The starting design was a nanobody that sat against an SCP domain-containing protein from Legionella, mainly through its CDR3 loop. All structures and binding effects described here were predicted by computation, and none was measured.

Target sequence: MEKIKIAVVAFFLMSLCQLTNAAQTNSRLETIDKANQKAILFYVNEYRAKHGLKPLKLDSLMSKEAAKHSRDMARHAIPFGHKNFDKRIHRIFAKIKQCQGGAENVAYNYKDGKDVVRNWLTSPGHRRNIVGNYNLTGIGLARDKKGKLYFTQIFLRTTNPVYQGKSLG

Starting nanobody: EVQLVESGGGLVQPGRSLTLSCAASGFTVSTSTNGWYRQAPGKQRELVAAISSGGTKYADSVKGRFTISRDNAKNSIYLQMNSLRPEDTALYYCAAYRNDEWSPWFYWGQGTQVTVSS

Predicted starting complex, target first:
């Protein structure tokens, strides 16, 4: 009875330790992914500023769409690329009024947010989106089972005064 | 940058015709899918007509009355609207998109109002 109770408590404590380690790992990865989101925004806006362009404002609804696409690619629910971009952008158009257009950049297997922006800037198509006539952006990351990063950035132009970045200036 | 500027909207009587025009810049209309969407008050924006290298497509409510076309030399997209009905009253948007596997984009203009009433 006493030895059985000690073994059950030890097994429960080891299981609790494994659960808290998993929670700490997930929290650390979320912190790193948030830092990478902020880094992408910073380096994109740094490049825009060097070219006389106004900064993009980060939008939470667009970032949710971008993160979902990165998760779908990372879990192989959808191929790496832009499949269903038309559906993603039209969901955004339905929620953010007076939009005139949008675009999307994706990337796979780059070290961090600085590295992915450097790579995008070497690609004429991706660079065109970064310097495009947009005022809002959403940025989302996800990891596959091997820890490799997937990145999605969505760009938007809206004339809706609610979303004009000038008022925060 | 991609821009789309609609024109040709106005107030017309039922049964009459109207031509909408869309001047495009920043891309070549022949290399994209182009379309017209409309939004009536309190309703969702709906596709009216589309044109691509693969042909044309129309909403059922406008088949036989509306014709989409484009003029590659003028880089422009048109909507000929015949036999107009009060139900065609809406803000009409020119749209363009290219499903580029590496750098896709979608745009539409600010719209031109069509009002069909007696």
């Amino acid at each position: 009875m006493e030895k059985i109770k000690i073994a059950v408590v030890a097994f429960f404590l080891m299981s609790l330790c494994q659960l808290t380690n998993a929670a700490q790992t997930n929290s650390r990865l979320e912190t790193i992914d948030k830092a990478n989101q902020k880094a992408i925004l910073f380096y994109v806006n740094e490049y825009r500023a060097k070219h006389g362009l106004k900064p993009l404002k980060l939008d939470s609804l667009m970032s949710k769409e971008a993160a979902k696409h990165s998760r779908d690619m990372a879990r192989h629910a959808i191929p790496f690329g832009h499949k269903n971009f038309d559906k993603r952008i039209h969901r955004i158009f339905a929620k953010i009024k007076q939009c005139q257009g949008g675009a999307e950049n994706v990337a796979y297997n780059y070290k961090d947010g600085k590295d992915v922006v450097r790579n995008w800037l070497t690609s004429p198509g991706h660079r065109r989106n970064i310097v495009g006539n947009y005022n809002l952006t959403g940025i989302g990351l996800a990891r596959d089972k091997k820890g490799k990063l997937y990145f999605t950035q969505i760009f938007l132009r809206t004339t809706n005064p609610v979303y004009q970045g000038k008022s925060l200036g | 940058e991609v821009q789309l500027v609609e024109s040709g909207g106005g107030l017309v009587q039922p049964g009459r015709s109207l031509t909408l025009s869309c001047a495009a810049s920043g891309f070549t209309v022949s290399t994209s899918t182009n379309g017209w969407y409309r939004q009536a008050p309190g309703k969702q924006r709906e596709l009216v007509a589309a044109i691509s290298s693969g042909g044309t497509k129309y909403a059922d409510s406008v088949k036989g009355r509306f014709t989409i076309s484009r003029d590659n030399a003028k880089n422009s997209i048109y909507l000929q609207m015949n036999s107009l009905r009060p139900e065609d009253t809406a803000l009409y948007y020119c749209a363009a998109y290219r499903n580029d596997e590496w750098s896709p984009w979608f745009y539409w203009g600010q719209g031109t109002q069509v009002t069909v009433s007696s």

Numbering is sequential along each chain, and residues belong to the binder unless marked as the target's. P104, F106 and framework W108 formed backbone hydrogen bonds with target E104, G102 and Q100, respectively, laying the binder along a target strand. This design was the first baseline, the best so far, from which mutants were made.

Mutant 1, F106H+Y107S, replaced a phenylalanine resting on target H90 and F93 and a tyrosine touching target G101 and Y134. It came out behind in the prediction. No reliable pose emerged, although lost hydrophobic contact is a plausible cause.

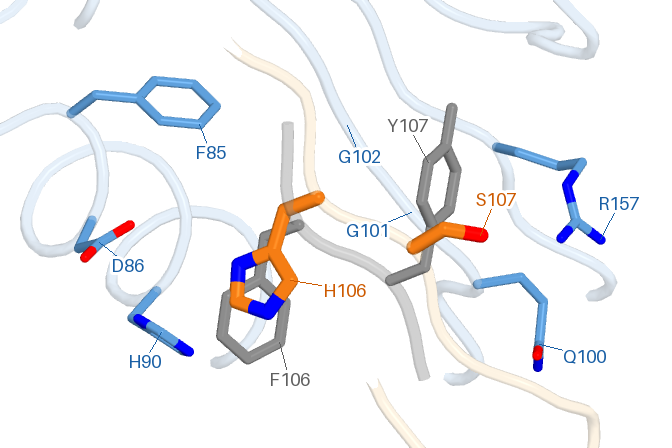
F106H+Y107S near target F85, H90 and G101, with old side chains gray, new ones orange and target residues blue. Each close-up shows one of several predicted models, with close polar atoms joined by dashes; some don't hold up in repeat predictions, and the text doesn't count them.

Mutant 2, P104R, altered the proline lying against target H82 and F85. The edit was expected to reduce affinity. The binder could not be placed with confidence; arginine may be too long or too polar for this site.

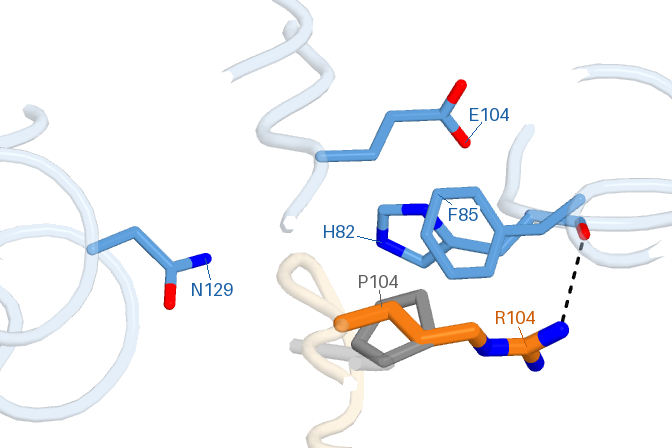
P104R beside target H82, F85, E104 and N129.

Mutant 3, S103G+F106R+Y107K, changed the same aromatic pair as mutant 1, plus a serine hydrogen-bonded to the backbone of target G125. It was predicted to be damaging. Its pose was uncertain, but flexible, charged chains are probably poor substitutes for rings against aromatic partners.

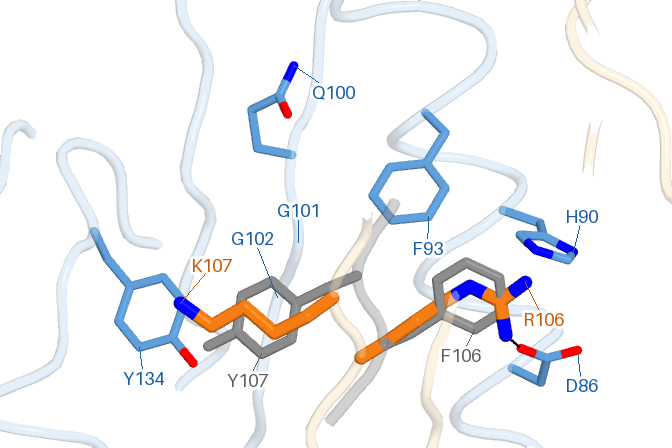
F106R+Y107K near target H90, F93, G101 and Y134.

Mutant 4, W102G, removed a tryptophan whose only steady contact was a backbone hydrogen bond to target H82. It came out ahead in the prediction and became the baseline. The glycine only brushed target H82, E104 and H126, while D100 gained a salt bridge to target R128. Shedding bulk may have let the loop settle more comfortably.

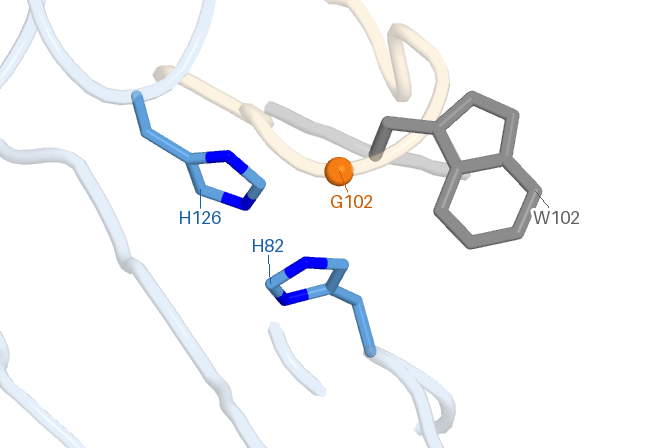
W102G beside target H82 and H126.

Mutant 5, D100N+G102L+S103K, changed that bridging aspartate, the new glycine and the serine touching target G125 and R128. A large loss of affinity was predicted. No dependable pose was found, though removing an acid and adding lysine near target R128 could have turned attraction into repulsion.

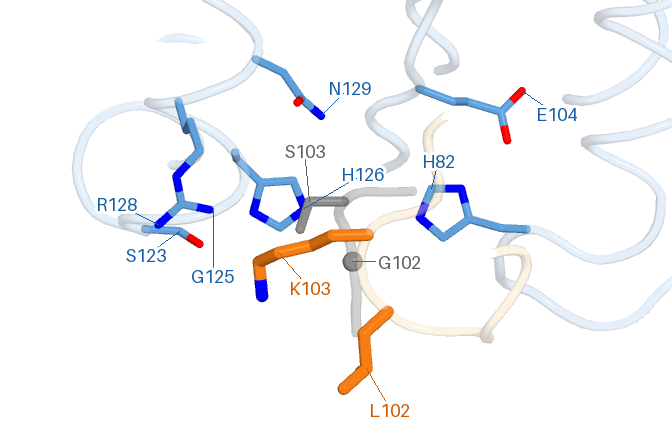
G102L+S103K near target H82, G125, H126 and R128.

Mutant 6, P104A, revisited the proline on target H82 and F85. It was predicted to be tolerated, with little net change, and was not kept. Alanine retained target H82 and the backbone bond to target E104, and the loop gained backbone bonds to target H82, V106 and N129. Losing the contact with target F85 and the D100 salt bridge may have offset these gains.

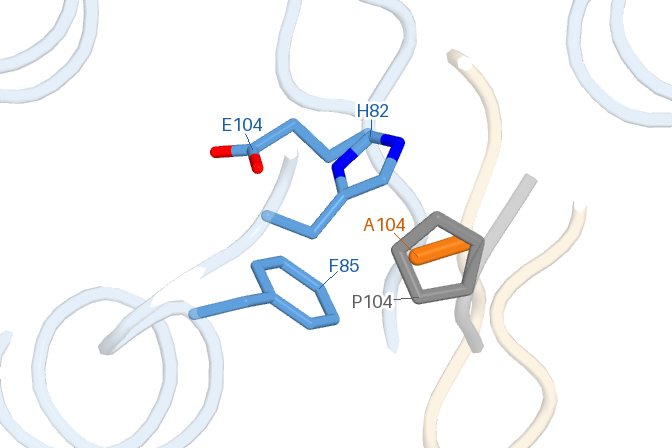
P104A beside target H82, F85 and E104.

Mutant 7, Y97L+R98Y+P104V, changed the same proline and two residues without steady target contacts. The combination was expected to enhance affinity and was carried forward. L97 reached target F85, V104 lay against target H82, F85 and E104, and Y98 found no lasting partner. The backbone bonds of mutant 6 reappeared and the salt bridge again disappeared. Better hydrophobic cover of target F85 may explain the gain, although no edit was isolated.

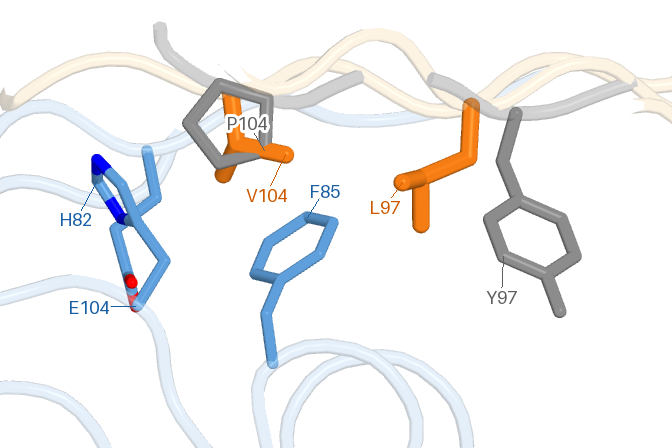
Y97L+P104V near target H82, F85 and E104.

Mutant 8, W105S, exchanged a tryptophan resting on target A103. The prediction placed it behind the baseline. Serine still touched target A103, but Y107 lost its packing against target G101, suggesting that the large ring helped position its neighbours.

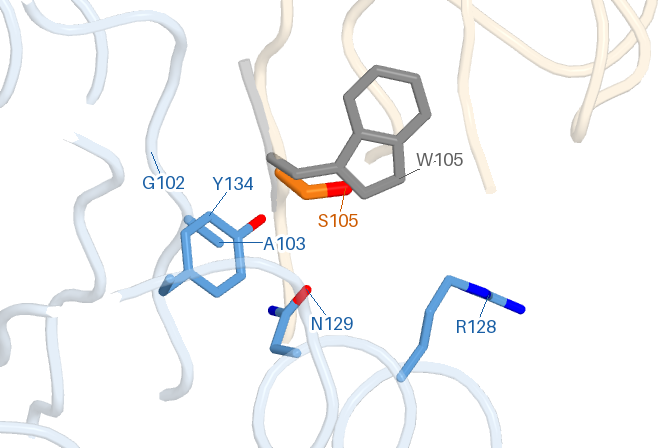
W105S near target A103, R128 and Y134.

Mutant 9, F27D, altered a CDR1 residue with no persistent target contact. Lower affinity was predicted. The aspartate formed a salt bridge with target R128, which W105 now also touched, but F106 lost contact with target F85. An exposed ion pair may not have repaid that loss, or the phenylalanine may have supported the nanobody's own fold.

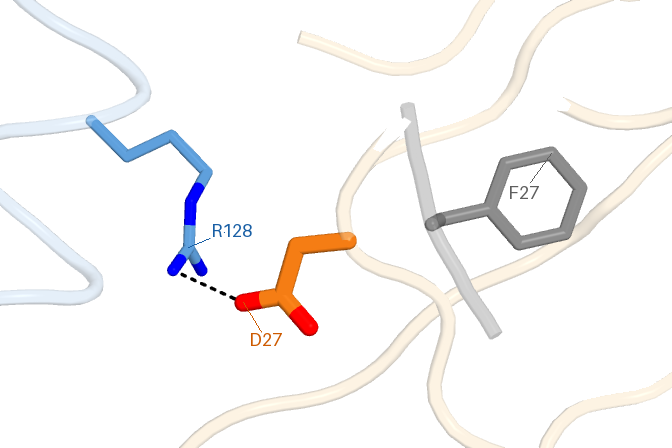
F27D beside target R128.

Mutant 10, F106Y+Y107N, changed the ring on target F85 and F93 and the tyrosine that touched target G101 and hydrogen-bonded to target Y134. The pair was predicted to be damaging. Y106 contacted target F85, I89, H90 and F93, whereas N107 only grazed its surroundings and lost the hydrogen bond. This hints at a need for a ring at 107, though the added hydroxyl at 106 could also have carried a cost.

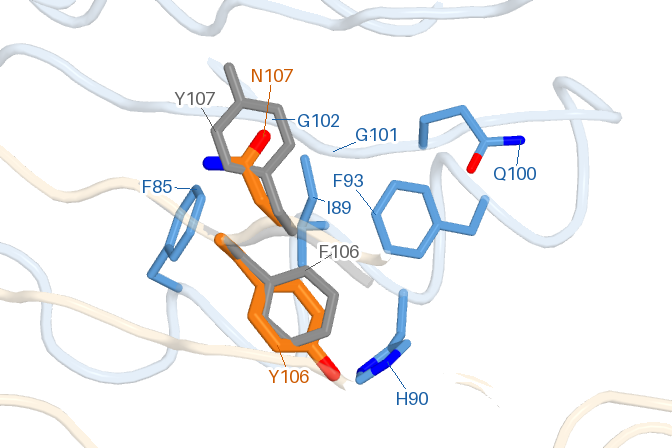
F106Y+Y107N near target F85, I89, H90, F93 and G101.

Mutant 11, V104A+Y107H, replaced that same tyrosine and the valine touching target H82, F85 and E104. Predicted to be advantageous, it became the baseline. A104 still met target H82 and F85, and H107 preserved the tyrosine's packing and hydrogen bond. S103 gained contact with target G125, and F106 with target I89. Together, the smaller side chains may have allowed closer seating.

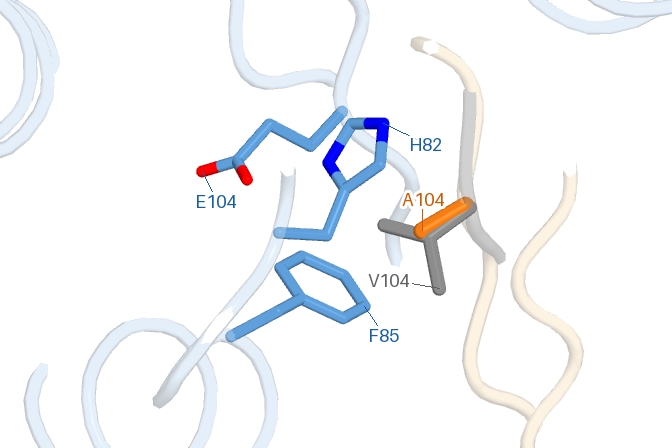
V104A beside target H82, F85 and E104.

Mutant 12 was D100T+S103R+F106N. The aspartate had grazed target H82, the serine had lain against target G125 and H126, and the phenylalanine had covered target F85, I89, H90 and F93. It came out far behind in the prediction. Without a trustworthy pose the cause was unclear, but a small amide seems ill suited to that largely hydrophobic patch.

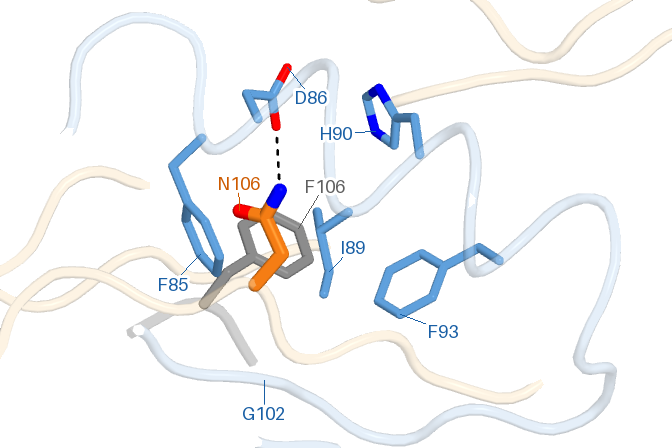
F106N near target F85, I89, H90 and F93.

Mutant 13, F106L, changed only the phenylalanine on that patch. It was expected to reduce affinity. Leucine touched target F85 and D86 but not target I89, H90 or F93, and new framework contacts from R45 and W108 did not compensate. Hydrophobicity alone appeared insufficient, probably because a broad ring spans this helix better.

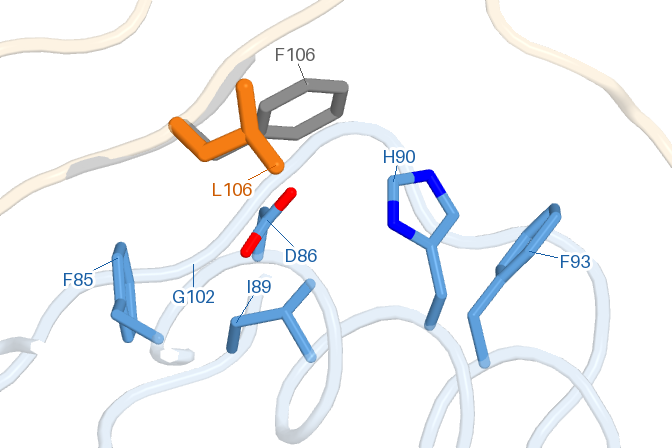
F106L near target F85, D86, I89, H90 and F93.

Mutant 14, D100A+S103F+F106L, again altered the residues beside target H82, target G125 and H126, and the helical patch. It too trailed the baseline in the prediction. A100 and F103 kept their predecessors' contacts, while L106 reached target F85, D86 and I89 but missed target H90 and F93. The accompanying edits evidently failed to rescue the leucine.

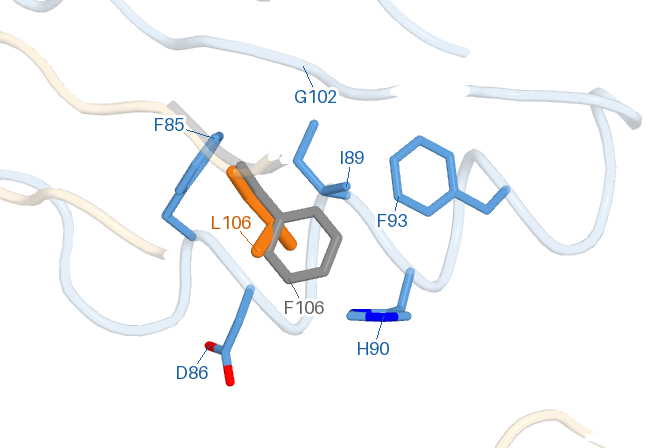
F106L with target F85, D86, I89, H90, F93 and G102.

Mutant 15, N99E, replaced an asparagine lying against target H82. The edit was expected to enhance affinity and entered the baseline. Glutamate touched the same residue, so the contacts did not explain the gain; a favorable interaction between carboxylate and histidine is one possibility.

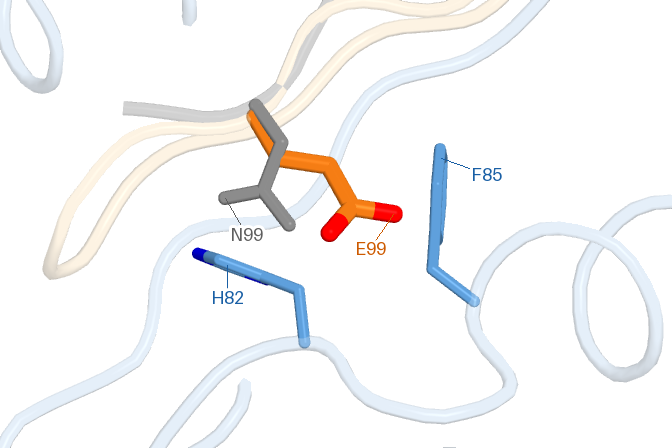
N99E beside target H82 and F85.

Mutant 16, D100N+G102L, changed the aspartate brushing target H82 and the glycine whose backbone bonded to target H82, V106 and H126. It was predicted to be damaging. Leucine packed against target H126 and kept that bond but lost the others, and E99 parted from target H82. As mutant 4 suggested, bulk at 102 probably hinders a close backbone approach.

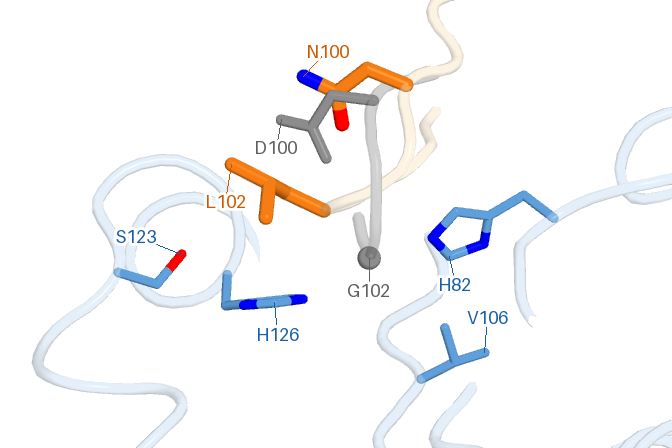
D100N+G102L near target H82, V106, S123 and H126.

Mutant 17, A104L, enlarged the alanine on target H82 and F85. Affinity was expected to fall. Leucine preserved the local contacts, but L97 lost target F85, and F106 lost target F85 and H90. The larger side chain seemed to fit at its neighbours' expense.

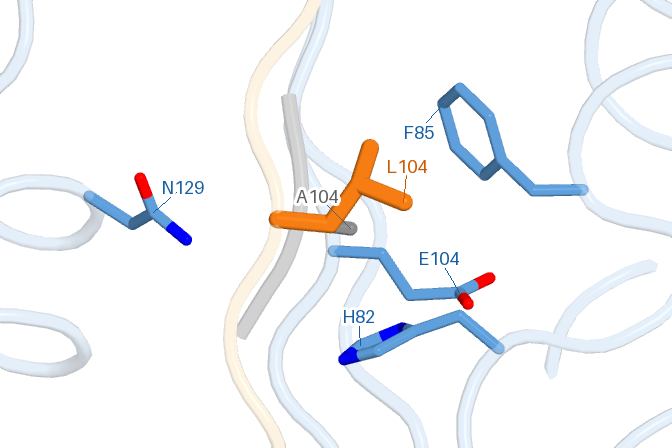
A104L beside target H82, F85, E104 and N129.

Mutant 18, S32T+G54R+H107Y, changed CDR1 and CDR2 residues lacking steady contacts, along with the histidine on target G101 and Y134. It came out about level in the prediction, and the baseline stood. T32 and R54 remained unengaged and tyrosine reproduced the histidine's contacts, suggesting that either ring serves at 107.

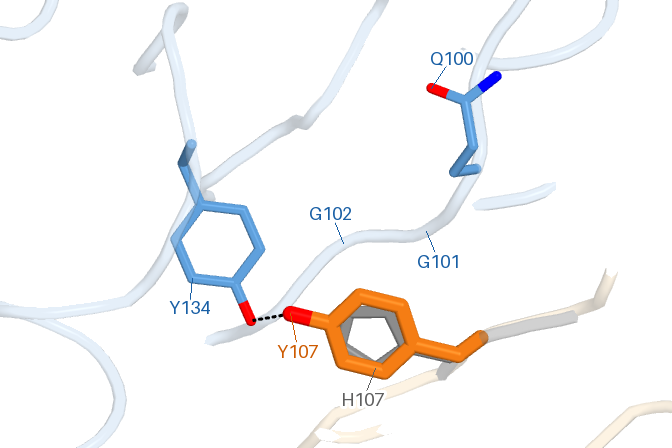
H107Y near target Q100, G101, G102 and Y134.

The best design overall was mutant 15, which carried Y97L+R98Y+N99E+W102G+P104A+Y107H relative to the start. It came out far ahead of the starting design in the prediction, with a confidently modelled interface.

Final nanobody: EVQLVESGGGLVQPGRSLTLSCAASGFTVSTSTNGWYRQAPGKQRELVAAISSGGTKYADSVKGRFTISRDNAKNSIYLQMNSLRPEDTALYYCAALYEDEGSAWFHWGQGTQVTVSS

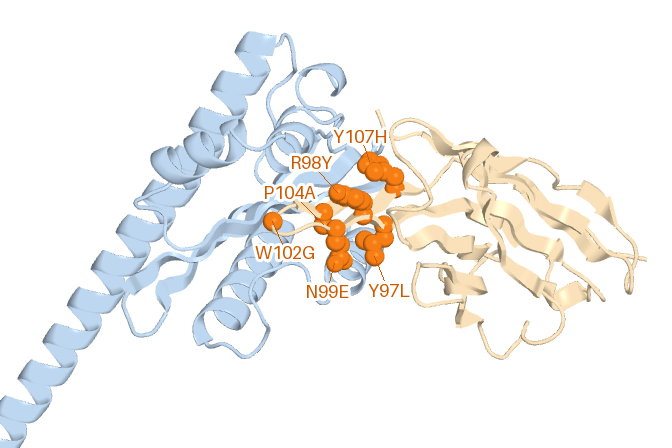
The final complex, with the target pale blue, the binder pale orange and side chains that differ from the start as orange spheres.

Against this target, the predictions favored a CDR3 paired backbone to backbone with the target strand through positions 102, 104 and 106, continuing into framework W108. They preferred small residues along the first part, glycine at 102 and alanine or another compact side chain at 104, and rings thereafter: tryptophan at 105, phenylalanine at 106 sharing the helical patch with W108, and histidine or tyrosine at 107 bonding to target Y134. Glutamate at 99 was favored beside target H82, and leucine at 97 added contact with target F85, although it was never tested alone. The predictions disfavored bulk at 102 or 104, loss of the rings at 105 to 107, and an aspartate at 27 that gained a salt bridge while packing was lost elsewhere.